Researcher: The target is a DUF2007 domain-containing protein from the Terrabacteria group: MSDDIVFLMSAPNEPMARFWEQVLSDEGIPALVRPGGPGAGGWGSVATFAHDLFVRQSDLERAREIVADDDDQDVADP

The starting nanobody, numbered sequentially along its chain: QVQLVESGGGLVQAGGSLRLSCAASRRDFSIYIMAWFRQAPGKEREFVAKIRWNDGGTTYGDSVKGRFTISRDNAEYLVYLQMDSLKPEDTAVYYCAADVIYMRDGKLEAEDYWGQGTQVTVSS

The predicted pose of the binder on its target:
Amino acid sequence: MSDDIVFLMSAPNEPMARFWEQVLSDEGIPALVRPGGPGAGGWGSVATFAHDLFVRQSDLERAREIVADDDDQDVADP
Amino acid sequence: QVQLVESGGGLVQAGGSLRLSCAASRRDFSIYIMAWFRQAPGKEREFVAKIRWNDGGTTYGDSVKGRFTISRDNAEYLVYLQMDSLKPEDTAVYYCAADVIYMRDGKLEAEDYWGQGTQVTVSS
Repeated sequence: MSDDIVFLMSAPNEPMARFWEQVLSDEGIPALVRPGGPGAGGWGSVATFAHDLFVRQSDLERAREIVADDDDQDVADP
Repeated sequence: QVQLVESGGGLVQAGGSLRLSCAASRRDFSIYIMAWFRQAPGKEREFVAKIRWNDGGTTYGDSVKGRFTISRDNAEYLVYLQMDSLKPEDTAVYYCAADVIYMRDGKLEAEDYWGQGTQVTVSS
């Protein structure tokens, strides 16, 4: 593998992680959602509330821009 | 394929300390989490500690909190378990585990790998 896979972000729950996964996929960026948070993580021995997203190193900066732009748009609640 | 090799196990008296190490032998993957588990004879495998590779965040099993410390060397793909204030109840085979992420057929996938284990024996 010539392109490392790196952490992008934590989403607060699975639906939000799947939302960002889809947004990234629509931009041609493959992403992986993994259960995160406290406990055993991917081994499932402790309840996990957050989910982590991973992308290729080559996509990282573009993925960060996409997520940051949508996040700025989502904070419009006065 | 990833191979995980544990070392540092042995015999120690109660109240003593040991440091376990685990090395990953391949670099064609990205680590999400590395962890330690243990299994005593006649018992189920028990979670001991984990470390998230991206930020170094740690989580511990209740039976070892305050006595064990997990740490990592990112550059060398090493994870450590410092075990202090050891008790006879800590006697077990300790396993290193890794949740790794890789690209296959245009998709990102995850897979678990396990070491062969190292024996820790704590005598009274």

Modeller: All structures and binding effects here are computed rather than measured, and may be mistaken.

Researcher: The binder's L108, in CDR3, packs against target I5, A31, L32 and V55. Might the L108→K mutant be expected to bind more poorly?

Modeller: Yes, far poorer binding is expected, and no reliable pose emerges. Burying a charge in this hydrophobic patch is probably costly. The starting design remains the parent sequence.

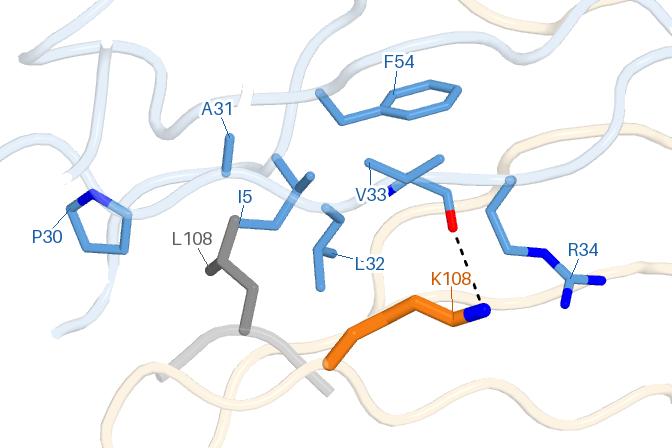
L108→K near target I5, A31 and L32, with the old side chain gray, the new one orange and target residues blue. Here and below, any dashes link polar atoms that lie close in one sampled model; a bond that most other predictions lack is treated as absent in the text.

Researcher: Also in CDR3, I101 lies against target I5, L32 and F54, while D112 packs on and hydrogen-bonds to target W43. Is binding predicted to be better with I101→L/D112→I?

Modeller: Yes, better, and both changes carry forward. L101 keeps those neighbours and adds target R34; I112 loses the hydrogen bond but still meets W43. A nonpolar partner may suit the tryptophan, though either change could explain the gain.

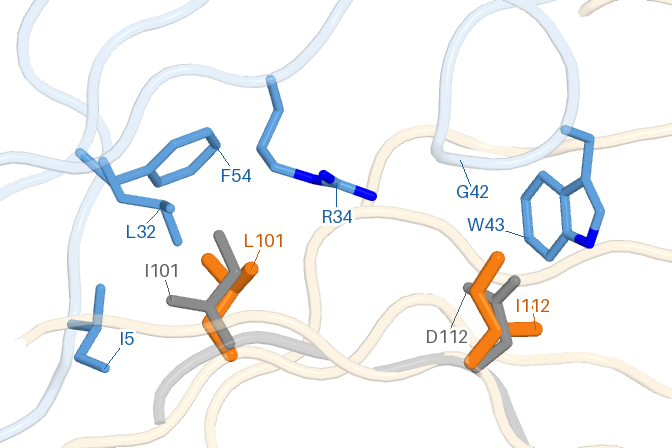
I101→L/D112→I with target I5, L32, R34, W43 and F54.

Researcher: CDR3's M103 rests against target R56. Hypothetically, would M103→E make binding worse or better?

Modeller: Better, by prediction, so E103 joins the parent sequence. It still lies against R56 and now forms a salt bridge with it, which probably outweighs repulsion from the target's nearby D3.

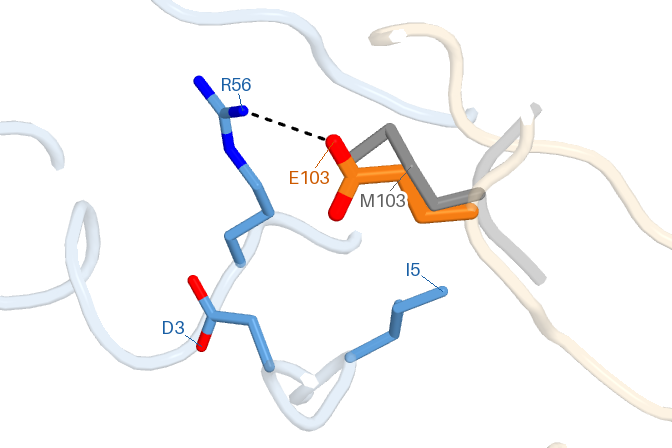
M103→E with target D3, I5 and R56.

Researcher: S30 in CDR1 touches target I5 and hydrogen-bonds to its backbone; G106 in CDR3 grazes target P30. Does S30→P/G106→Y impair predicted binding?

Modeller: Yes, it does, so both are dropped. The proline only brushes I5, and the tyrosine hardly reaches target R56. Losing the hydrogen bond may matter, but so may replacing a flexible glycine.

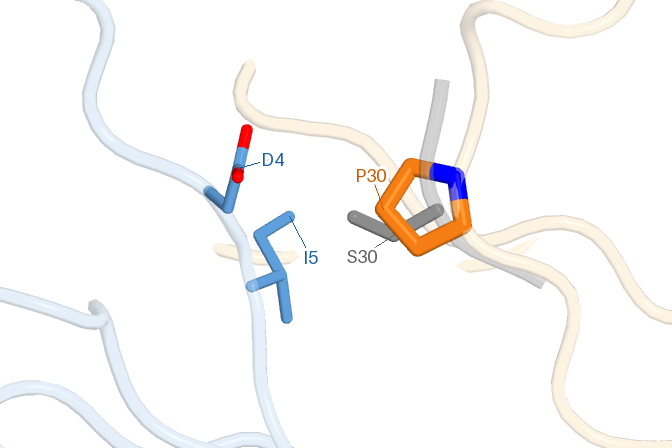
S30→P beside target D4 and I5.

Researcher: Y32 in CDR1 contacts target R34, P35, D52 and F54, hydrogen-bonding to D52 and the P35 backbone. The binder's R52, in CDR2, forms a salt bridge with target D52. Is Y32→R/R52→I a stronger binder than the parent sequence in the model?

Modeller: No, about equivalent, and neither is kept. I52 has no lasting contact, but R32 takes over the salt bridge, which may compensate. It keeps the P35 hydrogen bond, although it sits near the like-charged R34. Binder F47 and N54 also lose touch with target G39 and F7, respectively.

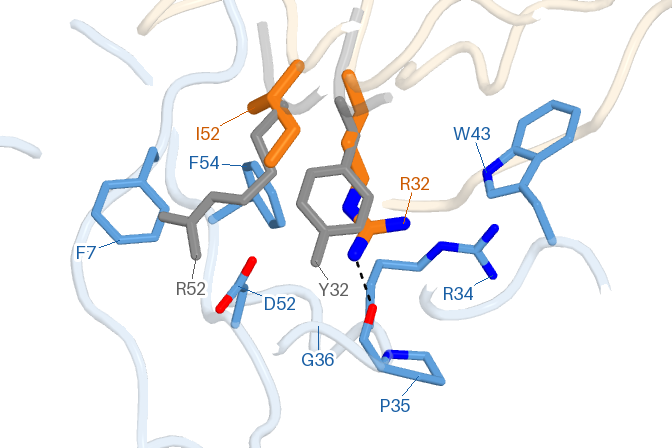
Y32→R/R52→I with target R34, P35, D52 and F54.

Researcher: In CDR3, L101 touches target I5, L32, R34 and F54, and L108 touches I5, P30, A31, L32 and V55. Is L101→V/L108→F likely to make the binder stickier?

Modeller: No, likely far less sticky, so the parent sequence stands. V101 keeps the same neighbours, F108 trades V55 for R56, and binder S30 loses its packing on I5. A smaller side chain and a bulkier one may together fit this patch poorly.

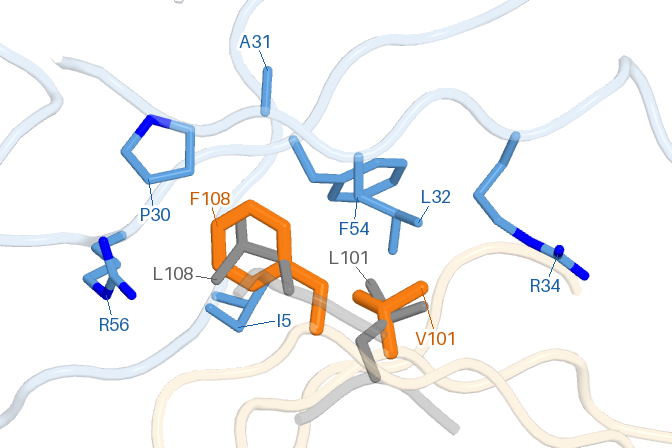
L101→V/L108→F with target I5, L32, F54 and R56.

Researcher: CDR3's A97 and D99 both contact target W43, and D99 forms a salt bridge with target R34. Might A97→P/D99→Y be expected to bind more poorly?

Modeller: Yes, much poorer binding is expected, and both are discarded. Y99 still meets W43, but P97 does not, and the salt bridge is gone. The pose shifts, and binder Y32 loses several contacts. The missing charge or a proline-distorted backbone could be responsible.

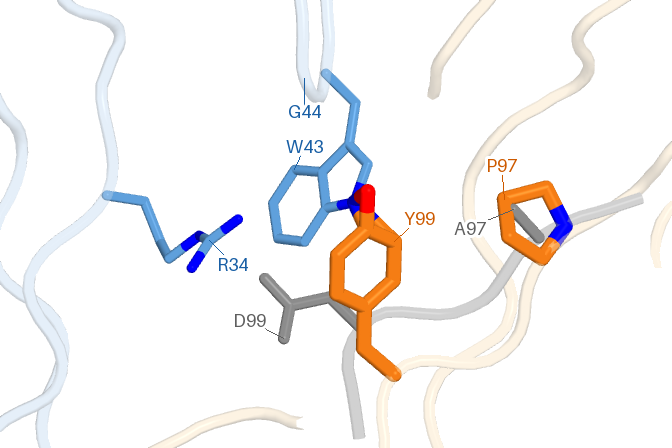
A97→P/D99→Y near target R34 and W43, with the old binder laid onto the new pose.

Researcher: Back in CDR2, binder R52 pairs with target D52. Is predicted binding better with R52→K?

Modeller: No, about the same, so arginine stays. Lysine keeps the salt bridge and also touches target G36. Either positive side chain seems to serve.

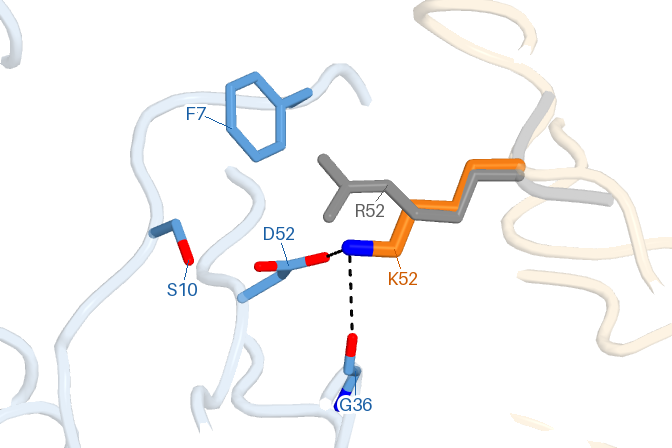
R52→K with target G36 and D52.

Researcher: CDR3's L108 sits among target I5, P30, A31, L32 and V55. Hypothetically, would L108→F alone make binding worse or better?

Modeller: Worse, in the prediction, so leucine stays. The ring again meets R56 instead of V55, suggesting that shape matters as well as hydrophobicity. The drop is smaller than with L101→V/L108→F, so valine probably adds a cost in that pair.

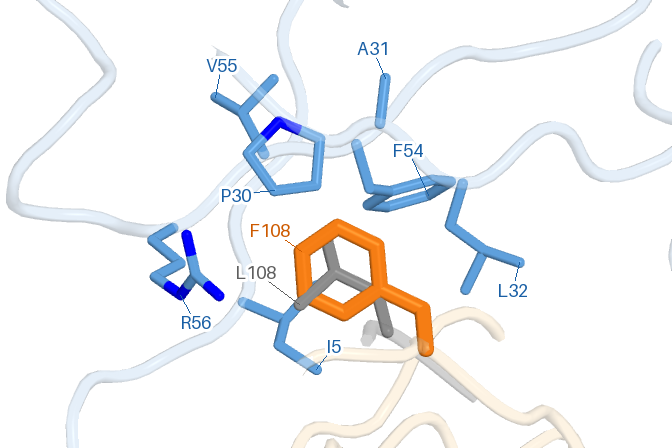
L108→F with target I5, L32, V55 and R56.

Researcher: Those CDR3 leucines share target I5 and L32, with L101 also reaching R34 and F54. Does L101→M/L108→F impair modelled binding?

Modeller: Yes, binding is impaired, and neither is adopted. M101 loses R34, and F108 again exchanges V55 for R56. Phenylalanine alone could account for the decline, and flexible methionine does not rescue it.

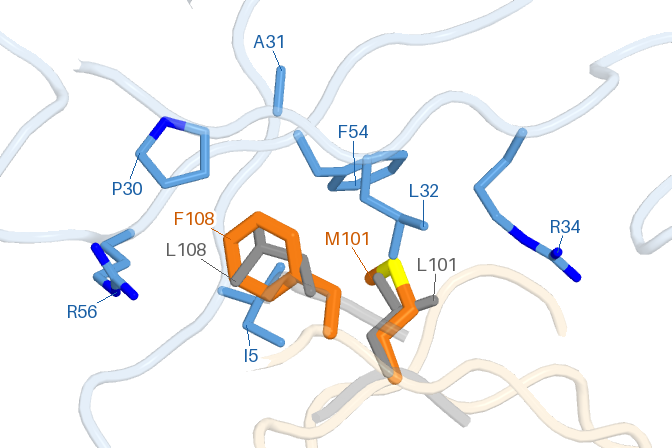
L101→M/L108→F with target I5, L32, R34 and F54.

Researcher: A98 in CDR3 makes only glancing contact with target W43. Is the A98→L mutant predicted to bind more strongly than the parent sequence?

Modeller: No, equivalently, so alanine remains. Leucine also just skims W43, so the extra bulk apparently finds little to grip. Binder F47 and K50 lose contacts with target G39 and G37, at no evident cost.

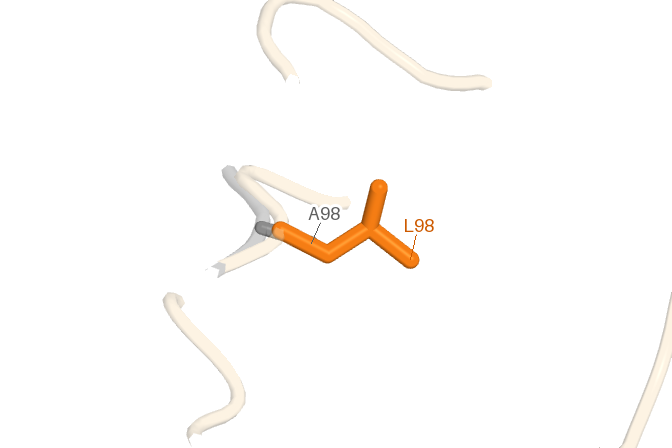
A98→L, with no target residue close enough to be drawn.

Researcher: N54 in CDR2 leans on target F7, while CDR3's D99 touches target W43 and pairs with R34. Is N54→T/D99→V likely to make the binder stickier?

Modeller: No, likely far less sticky, with no trustworthy pose, so both are rejected. This mutant and A97→P/D99→Y both remove the charge facing R34, which suggests that it matters, though neither isolates it.

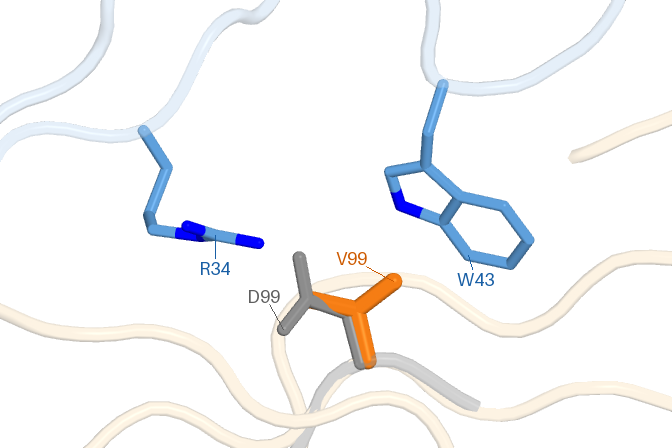
D99→V near target R34 and W43, with the mutant laid onto the earlier design's pose.

Researcher: Take that CDR2 contact with target F7 alone. Might N54→R be expected to bind more poorly?

Modeller: No, binding should be similar, and asparagine stays. R54 keeps F7 and forms a salt bridge with target D52, but binder R52 loses its own. One bridge apparently just replaces another.

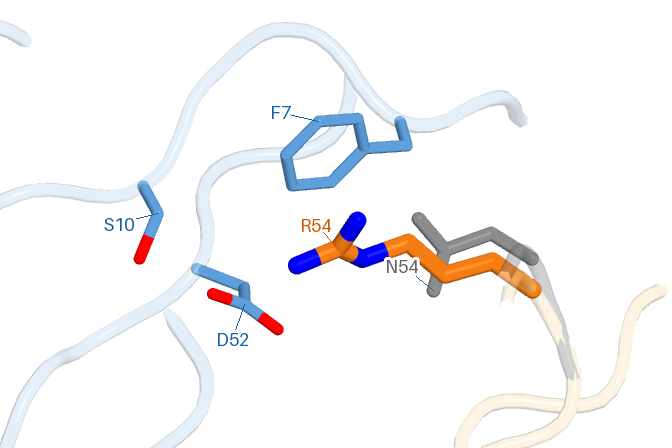
N54→R with target F7, S10 and D52.

Researcher: Y102 in CDR3 only brushes target I5. Does the model favor Y102→H for binding?

Modeller: No, it is about the same, so tyrosine is retained. Histidine's contact with I5 is just as marginal, so this position probably contributes little.

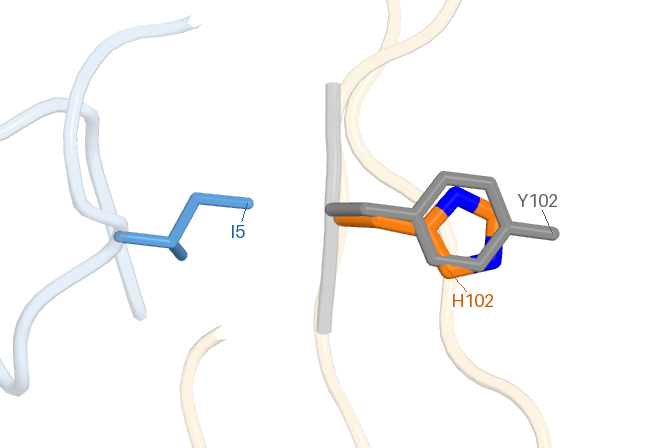
Y102→H near target I5.

Researcher: CDR1's Y32 contacts target R34, P35, D52 and F54, with hydrogen bonds to D52 and the P35 backbone. Hypothetically, would Y32→S make binding worse or better?

Modeller: Better, as computed, and S32 enters the parent sequence. Serine touches only F54, and both hydrogen bonds vanish, so the contacts don't explain the gain. Perhaps a small side chain eases crowding.

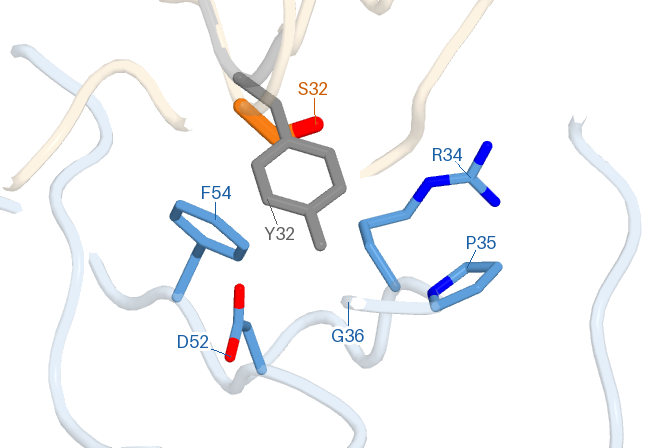
Y32→S with target R34, P35, D52 and F54.

Researcher: With S32 in place, CDR2's R52 still pairs with target D52. Does R52→K impair predicted binding now?

Modeller: No, binding is left intact, and the parent sequence is unchanged. Lysine again holds the salt bridge and touches target G36, so the two positive residues still look interchangeable.

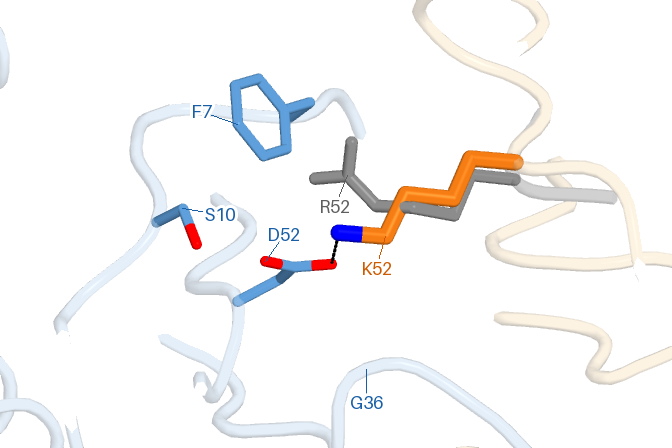
R52→K with target F7, S10, G36 and D52.

Researcher: CDR1's S30 touches target I5 and hydrogen-bonds to its backbone, while CDR3's L101 lies against target I5, L32 and F54. Is S30→Y/L101→Q expected to bind more strongly than the parent sequence?

Modeller: No, more weakly, so neither is kept. Y30 contacts I5 and F54 but lacks the hydrogen bond, and Q101 puts a polar amide among the same hydrophobic neighbours. Either could be the cause.

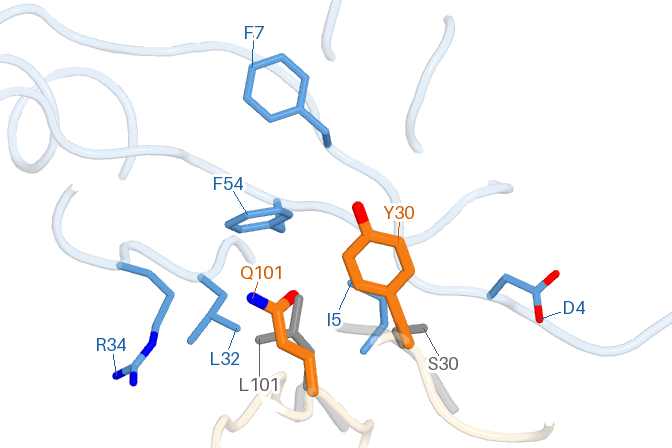
S30→Y/L101→Q with target I5, L32 and F54.

Researcher: Which design is best overall?

Modeller: The one carrying Y32→S/I101→L/M103→E/D112→I. It is predicted to bind far better than the starting design, with moderate confidence in its interface: QVQLVESGGGLVQAGGSLRLSCAASRRDFSISIMAWFRQAPGKEREFVAKIRWNDGGTTYGDSVKGRFTISRDNAEYLVYLQMDSLKPEDTAVYYCAADVLYERDGKLEAEIYWGQGTQVTVSS

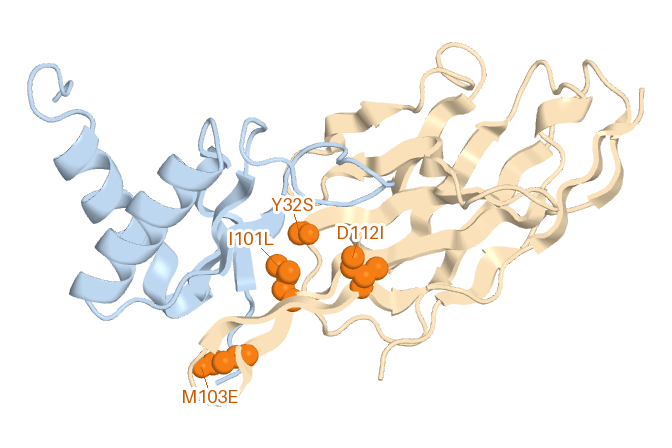
The final complex, with the target pale blue, the binder pale orange and side chains that differ from the start as orange spheres.

Researcher: What does this target want from a binder?

Modeller: The predictions favor nonpolar cover for two areas. The target's strand patch around I5, L32, F54 and V55 suits leucines at binder positions 101 and 108; at 108, avoid lysine's charge and phenylalanine's bulk. The target's loop residue W43 rests against binder I33, A35, F37, A97 and I112, although I112's benefit is not separated from L101's.

They also favor matched charges: binder D99 for target R34, E103 for R56, and arginine or lysine at binder position 52 for target D52. A second positive residue at 54 brings no predicted gain.

In CDR1, they favor a small serine at 32, despite its sparse contacts, and the serine at 30 that hydrogen-bonds to target I5's backbone. Be wary of replacing binder S30 or D99: every mutant that does so is predicted to bind worse, though each carries a second change.